# Editing a minibinder against a mycobacterial antitoxin protein

The target was the antitoxin Xre/MbcA/ParS toxin-binding domain-containing protein from Mycobacteriaceae.

Target sequence: MLGSFDEAVGPFYDADGVARRMRLTTQTVRRRAQSHRLLACPTAEGRLVFPVFQFNPDGTAVAGLEHVLTALASGTQDRWQVALWLSTPNDQFNGRTPCDALKAGASVAVQSVAEQTADRWRH

Starting minibinder: MSKSLSDYMIERMVRLNPHLRRFMEEHGITIEDVRASNRSPEARRKRLILLAYLQGEDPGRVKALLEN

Computed backbone of the complex, before any changes:
Amino acid sequence: MLGSFDEAVGPFYDADGVARRMRLTTQTVRRRAQSHRLLACPTAEGRLVFPVFQFNPDGTAVAGLEHVLTALASGTQDRWQVALWLSTPNDQFNGRTPCDALKAGASVAVQSVAEQTADRWRH
Amino acid sequence: MSKSLSDYMIERMVRLNPHLRRFMEEHGITIEDVRASNRSPEARRKRLILLAYLQGEDPGRVKALLEN
Repeated sequence: MLGSFDEAVGPFYDADGVARRMRLTTQTVRRRAQSHRLLACPTAEGRLVFPVFQFNPDGTAVAGLEHVLTALASGTQDRWQVALWLSTPNDQFNGRTPCDALKAGASVAVQSVAEQTADRWRH
Repeated sequence: MSKSLSDYMIERMVRLNPHLRRFMEEHGITIEDVRASNRSPEARRKRLILLAYLQGEDPGRVKALLEN
């Protein structure tokens, strides 16, 4: 239900948590968010939070994430809209979330649907 | 007074996306329809139509399925 958007996209790391998990500096984490290599969503207070779903158990970002984030950015400026798309079950992926489909290795298919989605958001 | 993350996300999404605003106007969907707990079949229907847009699906197809 739409009344549980935060349940769909959470939980989150802050930038320090991502930095520790990826063995990077917080500066590098922020740069990766700016370049569509990580998904960061701004809170009302202006802080960045990073949905946990985008990370593999070893701390790396899910393969194919950058291309999907780049495609969706053409359809919206709102990173929460992007997070919601990645975390919501979708019939185009047999009821899986797009992020779960990425984790299963379907990066080309997910990127294609992301491009179609961004186009539909614009129209 | 604290605002839920869900409320913040909805308000931000509507503020930042003129296409979404036009879509909501065309389908008679208000922020109250998407913010409220599921108390009526009409609000639930509107939330499902909005979700189709957000997922990149054809809202017309979803709307037709809900009518059947």

Every structure and outcome here is a computer prediction, not a laboratory measurement.

## M9F+I10L+M13Q+R44N

Introduced into the starting binder, M9F+I10L+M13Q+R44N was a large setback for predicted binding. In the binder's first helix, M9, I10 and M13 had surrounded target F5, while R44 only grazed the target. The mutant could not be placed reliably. A rigid ring at 9 and a polar amide at 13 may have suited this greasy patch poorly.

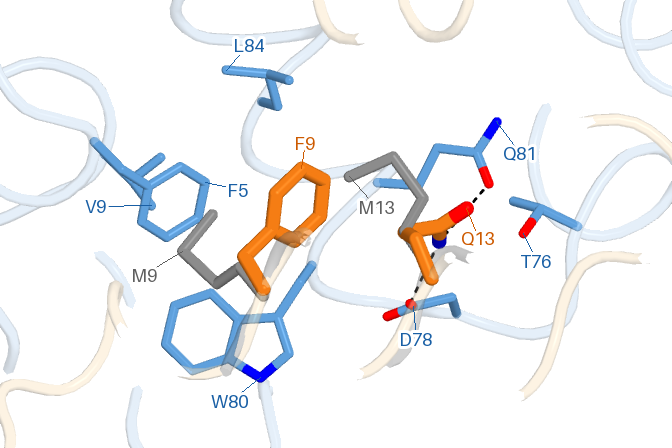
M9F and M13Q near target F5, W80 and Q81, with old side chains in gray, new ones in orange and target residues in blue. These views use one predicted model apiece and draw its polar contacts as dashes; only those that persist from model to model count as bonds in the text.

## L5V+L16V+V34I+L51I

L5V+L16V+V34I+L51I was expected to weaken the complex. Binder L5 had rested against target D6, F12 and W80, but the shorter valine reached only D6, a plausible cause. Binder V16 still met target D78, position 51 switched from target T88 to L2, and position 34 stayed outside the interface.

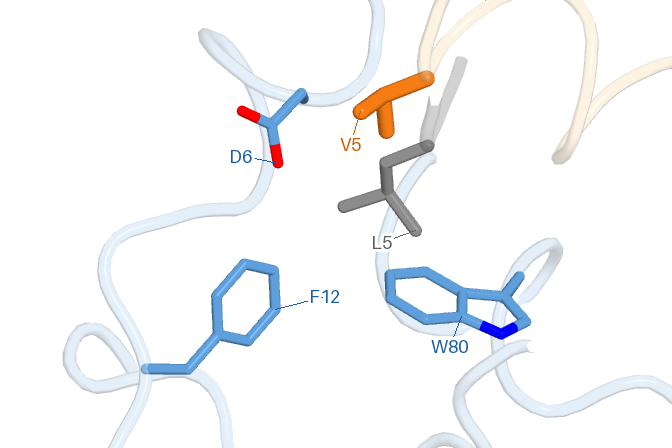
L5V beside target D6, F12 and W80.

## N38Y+R44S+G56Q

The modelled affinity of N38Y+R44S+G56Q was far lower than that of the start, still the best design so far. Binder N38 and R44 had made little or no contact, whereas the G56 backbone had hydrogen-bonded to target R120. That loop may need glycine's flexibility, though no dependable structure emerged to show it.

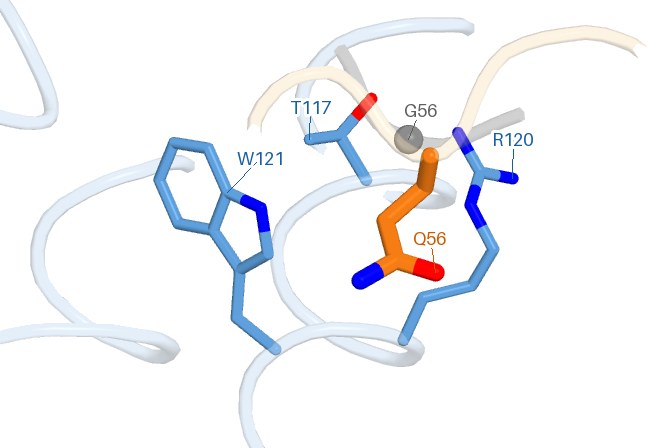
G56Q near target T117, R120 and W121.

## M1S+S37A+Y53R

Checked in silico, M1S+S37A+Y53R looked like an upgrade. Binder Y53 had leaned on and hydrogen-bonded to target W121; arginine bonded to the backbone of target R120 instead. Binder S1 made no lasting contact, and A37 brushed target L2. Nearby, binder V34 and N38 gained contacts with target F5 and L2, respectively, perhaps offsetting losses around binder Y8. All three edits were carried forward.

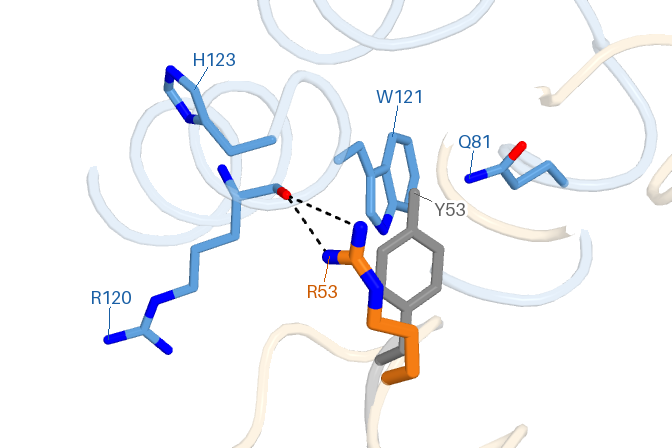
Y53R among target Q81, R120, W121 and H123.

## M9I+I10L+R47F+R53Y

Added to that design, M9I+I10L+R47F+R53Y improved predicted binding. Restoring binder Y53 recovered its hold on target W121. At position 47, phenylalanine gave up arginine's contacts with target L2 and G3 but stayed against F5, plausibly a better partner for that aromatic ring. Binder I9 kept target F5 and W80 while losing D6, and L10 only skimmed F5. No single edit can take the credit, but together they made the best design so far.

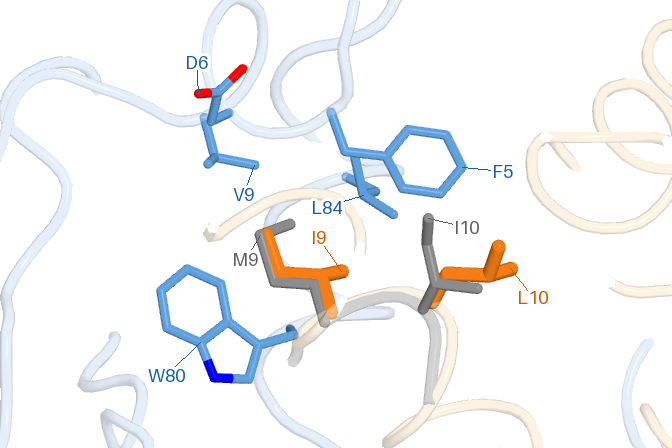
M9I and I10L near target F5, W80 and L84.

## L5G+Y8D+R44Q+F47L

L5G+Y8D+R44Q+F47L was expected to weaken the complex greatly. Every edited position lost steady contact. Binder Y8 had hydrogen-bonded to the backbone of target P42 and T43 and, alongside binder L5, covered target W80. Glycine and aspartate probably offered too little nonpolar surface to replace them.

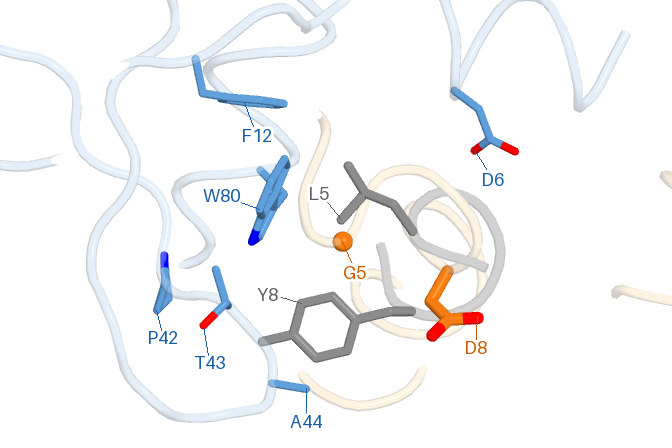
Y8D and L5G near target F12, P42, T43 and W80.

## Y8H+I9L+Y53F+E57Y

Compared with the best design so far, Y8H+I9L+Y53F+E57Y had much lower computed affinity. Its placement was uncertain, leaving only the old contacts as clues. Binder Y8 and Y53 had both hydrogen-bonded to the target's backbone, so removing their hydroxyls may have cost more than the edits at 9 and 57 could repay.

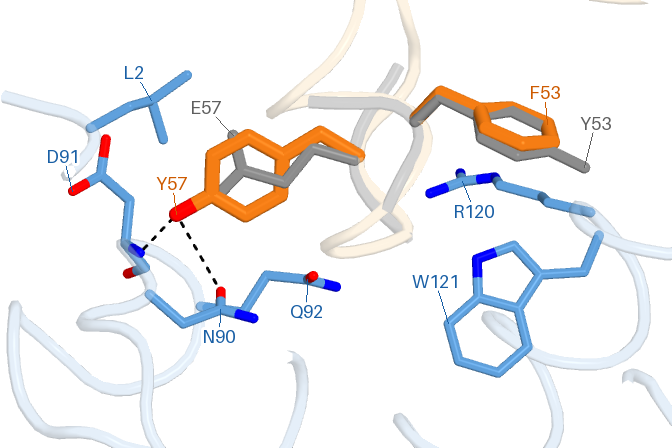
E57Y and Y53F near target D91, R120 and W121.

## L5V+R12G+L54F

In silico, L5V+R12G+L54F looked like a severe downgrade. No trustworthy arrangement was found. Glycine removed the side chain that had formed a salt bridge with target D78, and it also tends to destabilize helices. Shortening binder L5 and enlarging L54, which had sat against target Q81, may have added to the damage.

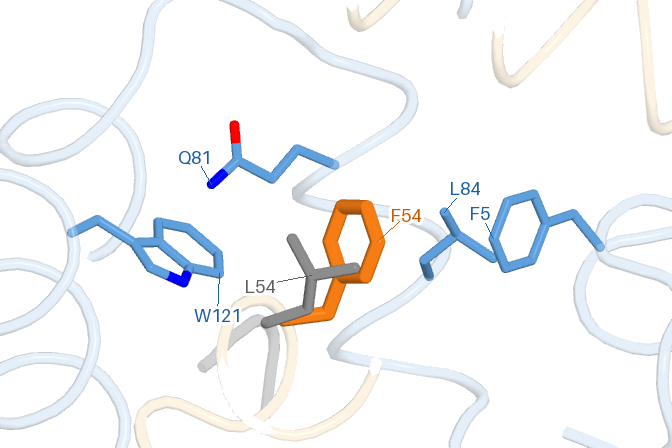
L54F among target F5, Q81, L84 and W121.

## S6H+M13S+L16H+A37F

S6H+M13S+L16H+A37F dealt predicted binding a major setback. Binder S6 had hydrogen-bonded to target D6, and M13 had lain across target Q81 and L84. Neither replacement held a contact, and positions 16 and 37 remained unengaged. The binder shifted, pulling its L5 away from target D6, F12 and W80, which suggests the original side chains helped seat the first helix.

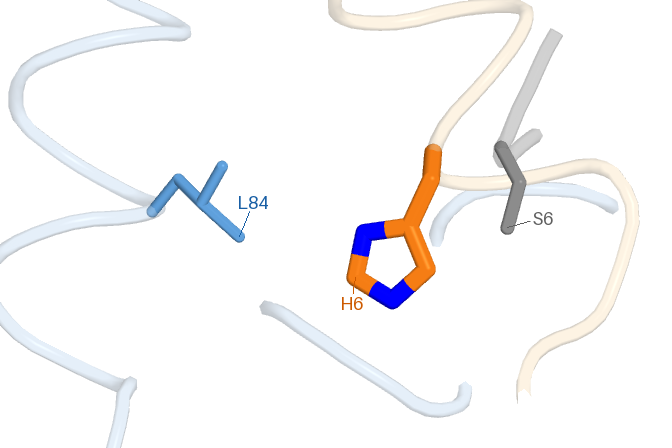
S6H and target L84, with the old binder laid onto the new pose.

## M13N+L51R+L54M+E57D

M13N+L51R+L54M+E57D was predicted to leave the complex much weaker. The binding geometry was unresolved. Asparagine probably could not replace the long nonpolar reach of binder M13 toward target L84, and aspartate at 57 retained a negative charge at a position facing target D91. The roles of the other edits were unclear.

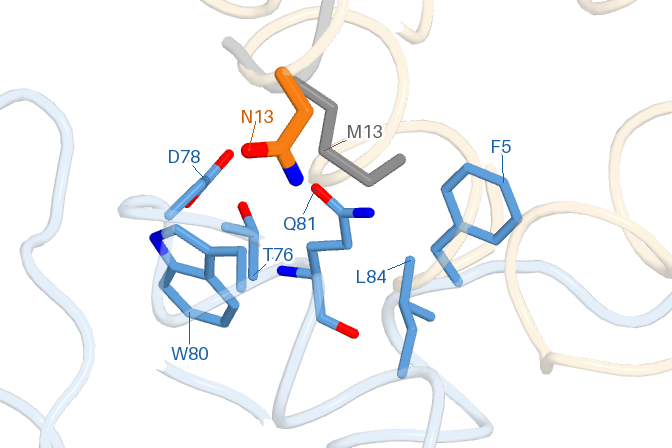
M13N near target D78, Q81 and L84, with the mutant laid onto the earlier design's pose.

## N17P+A37M+R44P+F47Y

The predicted affinity of N17P+A37M+R44P+F47Y fell far below that of the best design so far. The mutant found no convincing position on the target. Proline at 17 removed the amide that had hydrogen-bonded to target Q81, while proline at 44 may have distorted the fourth helix, which had presented binder F47 to target F5.

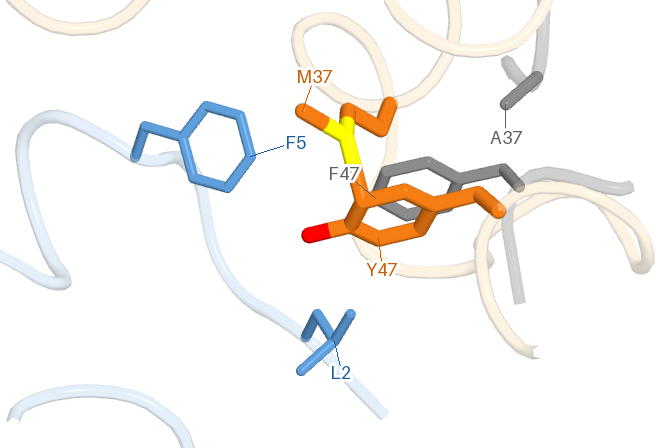
F47Y and A37M beside target L2 and F5.

## L5E+M13A+L16Y+Y53I

Evaluated computationally, L5E+M13A+L16Y+Y53I looked like a steep downgrade. Its new contacts could not be established. Glutamate at 5 would bring negative charge next to target D6 and the rings of F12 and W80, probably a poor match. The edits at 13 and 53 also shrank side chains that had covered target L84 and W121.

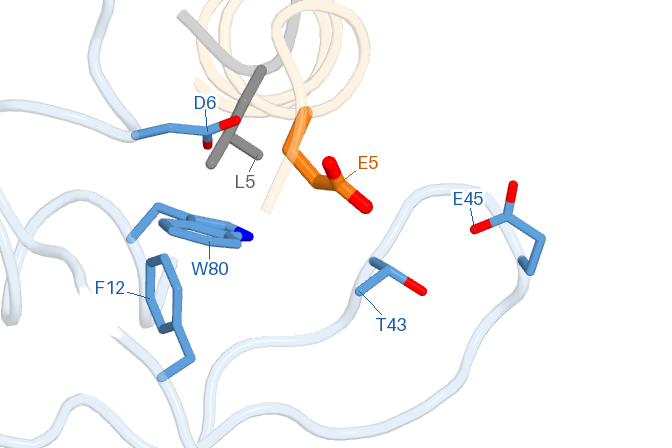
L5E near target D6, F12, E45 and W80.

## R44Y+Q55L+E57M

Introducing R44Y+Q55L+E57M set modelled binding back sharply. Binder Q55 had hydrogen-bonded to target W85, P89 and N90; leucine kept only the W85 bond and settled against target L84 and T88. Binder M57 removed a like-charge pairing but lost the backbone bond to target R120, and Y44 let go of target M1. This edge of the site seemed to prefer polar partners.

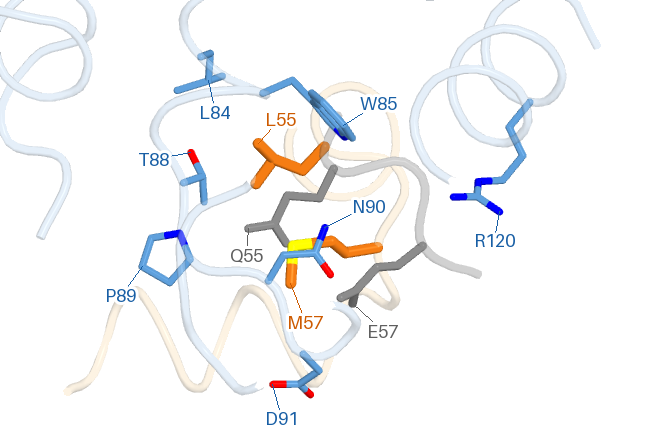
Q55L and E57M along target T88, P89, N90 and D91.

## F47W+L48A+Y53N+L54F

F47W+L48A+Y53N+L54F was expected to weaken the complex substantially. The larger rings reached further, binder W47 adding target L2 and F54 adding target L84 and W85. However, N53 lost target W121, and binder Y8 slipped off target W80. Position 48 made no steady contact either way. The extra bulk may have come at the expense of the existing fit.

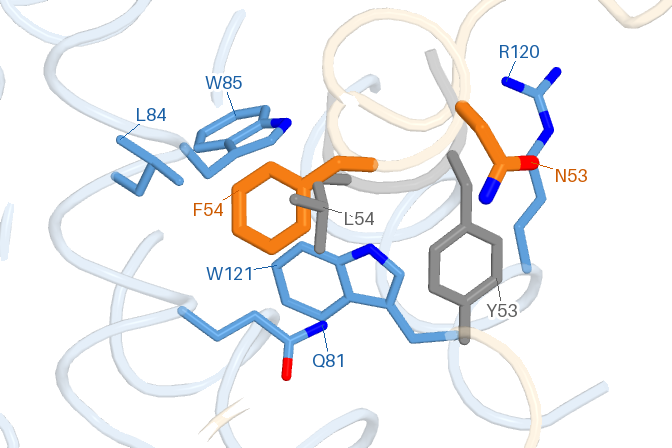
L54F and Y53N near target Q81, L84, W85 and W121.

## N17L+F47V+E57V

Computed affinity for N17L+F47V+E57V was far lower than for the best design so far. With no reliable model of the complex, the cause is a guess. Leucine could not reproduce the side-chain hydrogen bond from binder N17 to target Q81, and valine at 47 may have been too short to cover target F5.

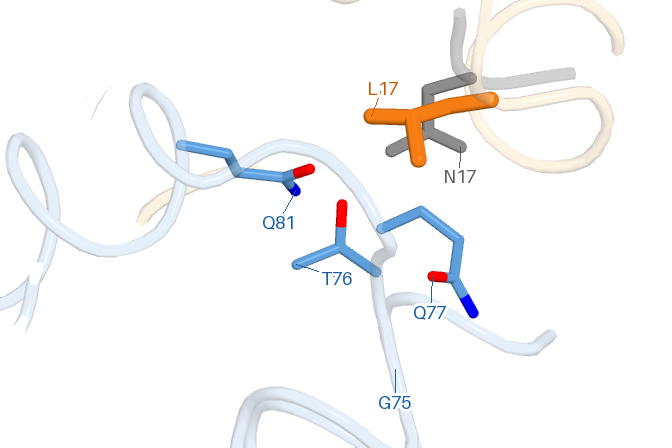
N17L near target G75, T76, Q77 and Q81.

## S6V+L10I+L54N+D58S

Tested in silico, S6V+L10I+L54N+D58S looked like a downgrade. Binder N54 gained hydrogen bonds to target Q81 and W121, but V6 lost serine's bonds to target D6, and binder Y8 parted from target T43. Positions 10 and 58 remained marginal. The new polar contacts apparently did not make up for those losses.

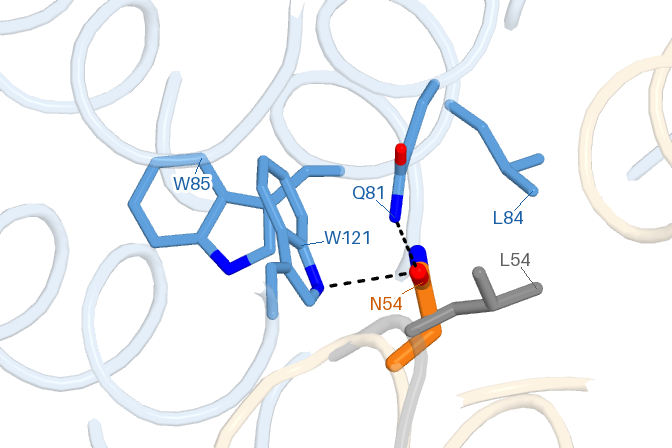
L54N among target Q81, L84, W85 and W121.

## H19N+H27F+L51M+E57R

Introduced into this binder, H19N+H27F+L51M+E57R was an improvement for predicted binding. Binder E57 had sat close to the similarly charged target D91; arginine formed a salt bridge there, touched target Q92 and kept the backbone bond to target R120. Binder M51 reached target F5, which leucine had not. N19 moved its hydrogen bond from the backbone of target R122 to that of W121, while F27 stayed off the interface.

The charge reversal and added nonpolar contact are likely contributors, though neither was tested alone. This mutant became the best design so far.

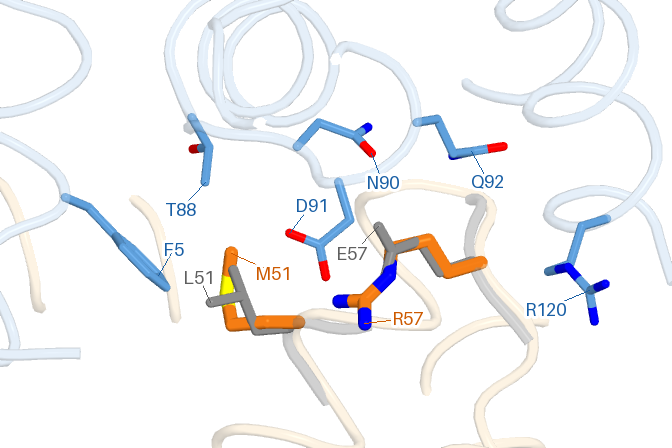
E57R and L51M with target F5, D91, Q92 and R120.

## L5R+F47M+Y53L+L54V

L5R+F47M+Y53L+L54V was expected to weaken the new complex greatly. Binder R5 gained a salt bridge with target D6 but lost target F12. Meanwhile M47 left target F5, L53 only grazed target W121, and V54 no longer reached target Q81. A new charge pair seemingly could not compensate for so much lost packing.

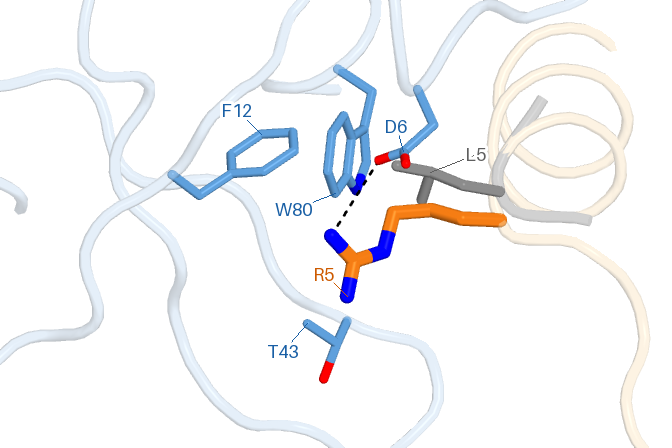
L5R beside target D6, F12, T43 and W80.

## The final design

The best design overall was M1S+M9I+I10L+H19N+H27F+S37A+R47F+L51M+E57R relative to the start, and its predicted binding was far better.

Final sequence: SSKSLSDYILERMVRLNPNLRRFMEEFGITIEDVRAANRSPEARRKFLILMAYLQGRDPGRVKALLEN

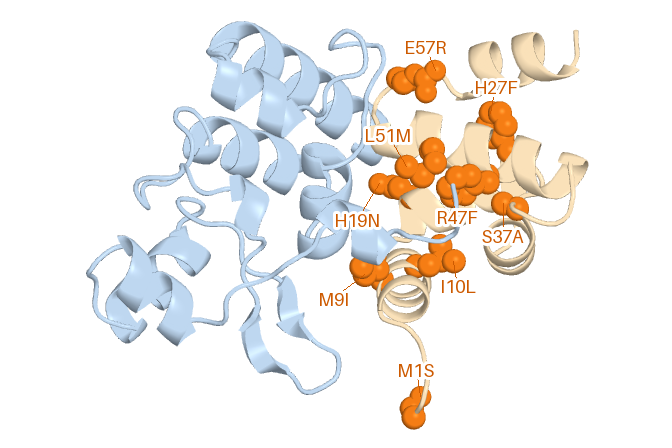
The final complex, with the target in pale blue, the binder in pale orange and side chains that differ from the start as orange spheres.

## What this target wants from a binder

The predictions favored nonpolar cover for the target's aromatic residues: binder L5 against target F12 and W80, Y8 and I9 against W80, and I9, L10, F47 and M51 around target F5. They also favored methionine at 13 and leucine at 54 beside target Q81. Tyrosine at 53 suited target W121, although arginine there appeared in one improved design.

Around that core, they favored matched polar groups: arginines at 12 and 57 opposite target D78 and D91, serine at 6 for target D6, asparagine at 17 for target Q81, and glutamine at 55 for the backbone of the target's P89 loop.

Edits always came in groups, so warnings about single positions are inferences. Still, the predictions disfavored mutants that shortened or charged binder L5, made position 13 small or polar, replaced Y8, R44, F47 or L54, or put glycine or proline into the helices at the interface.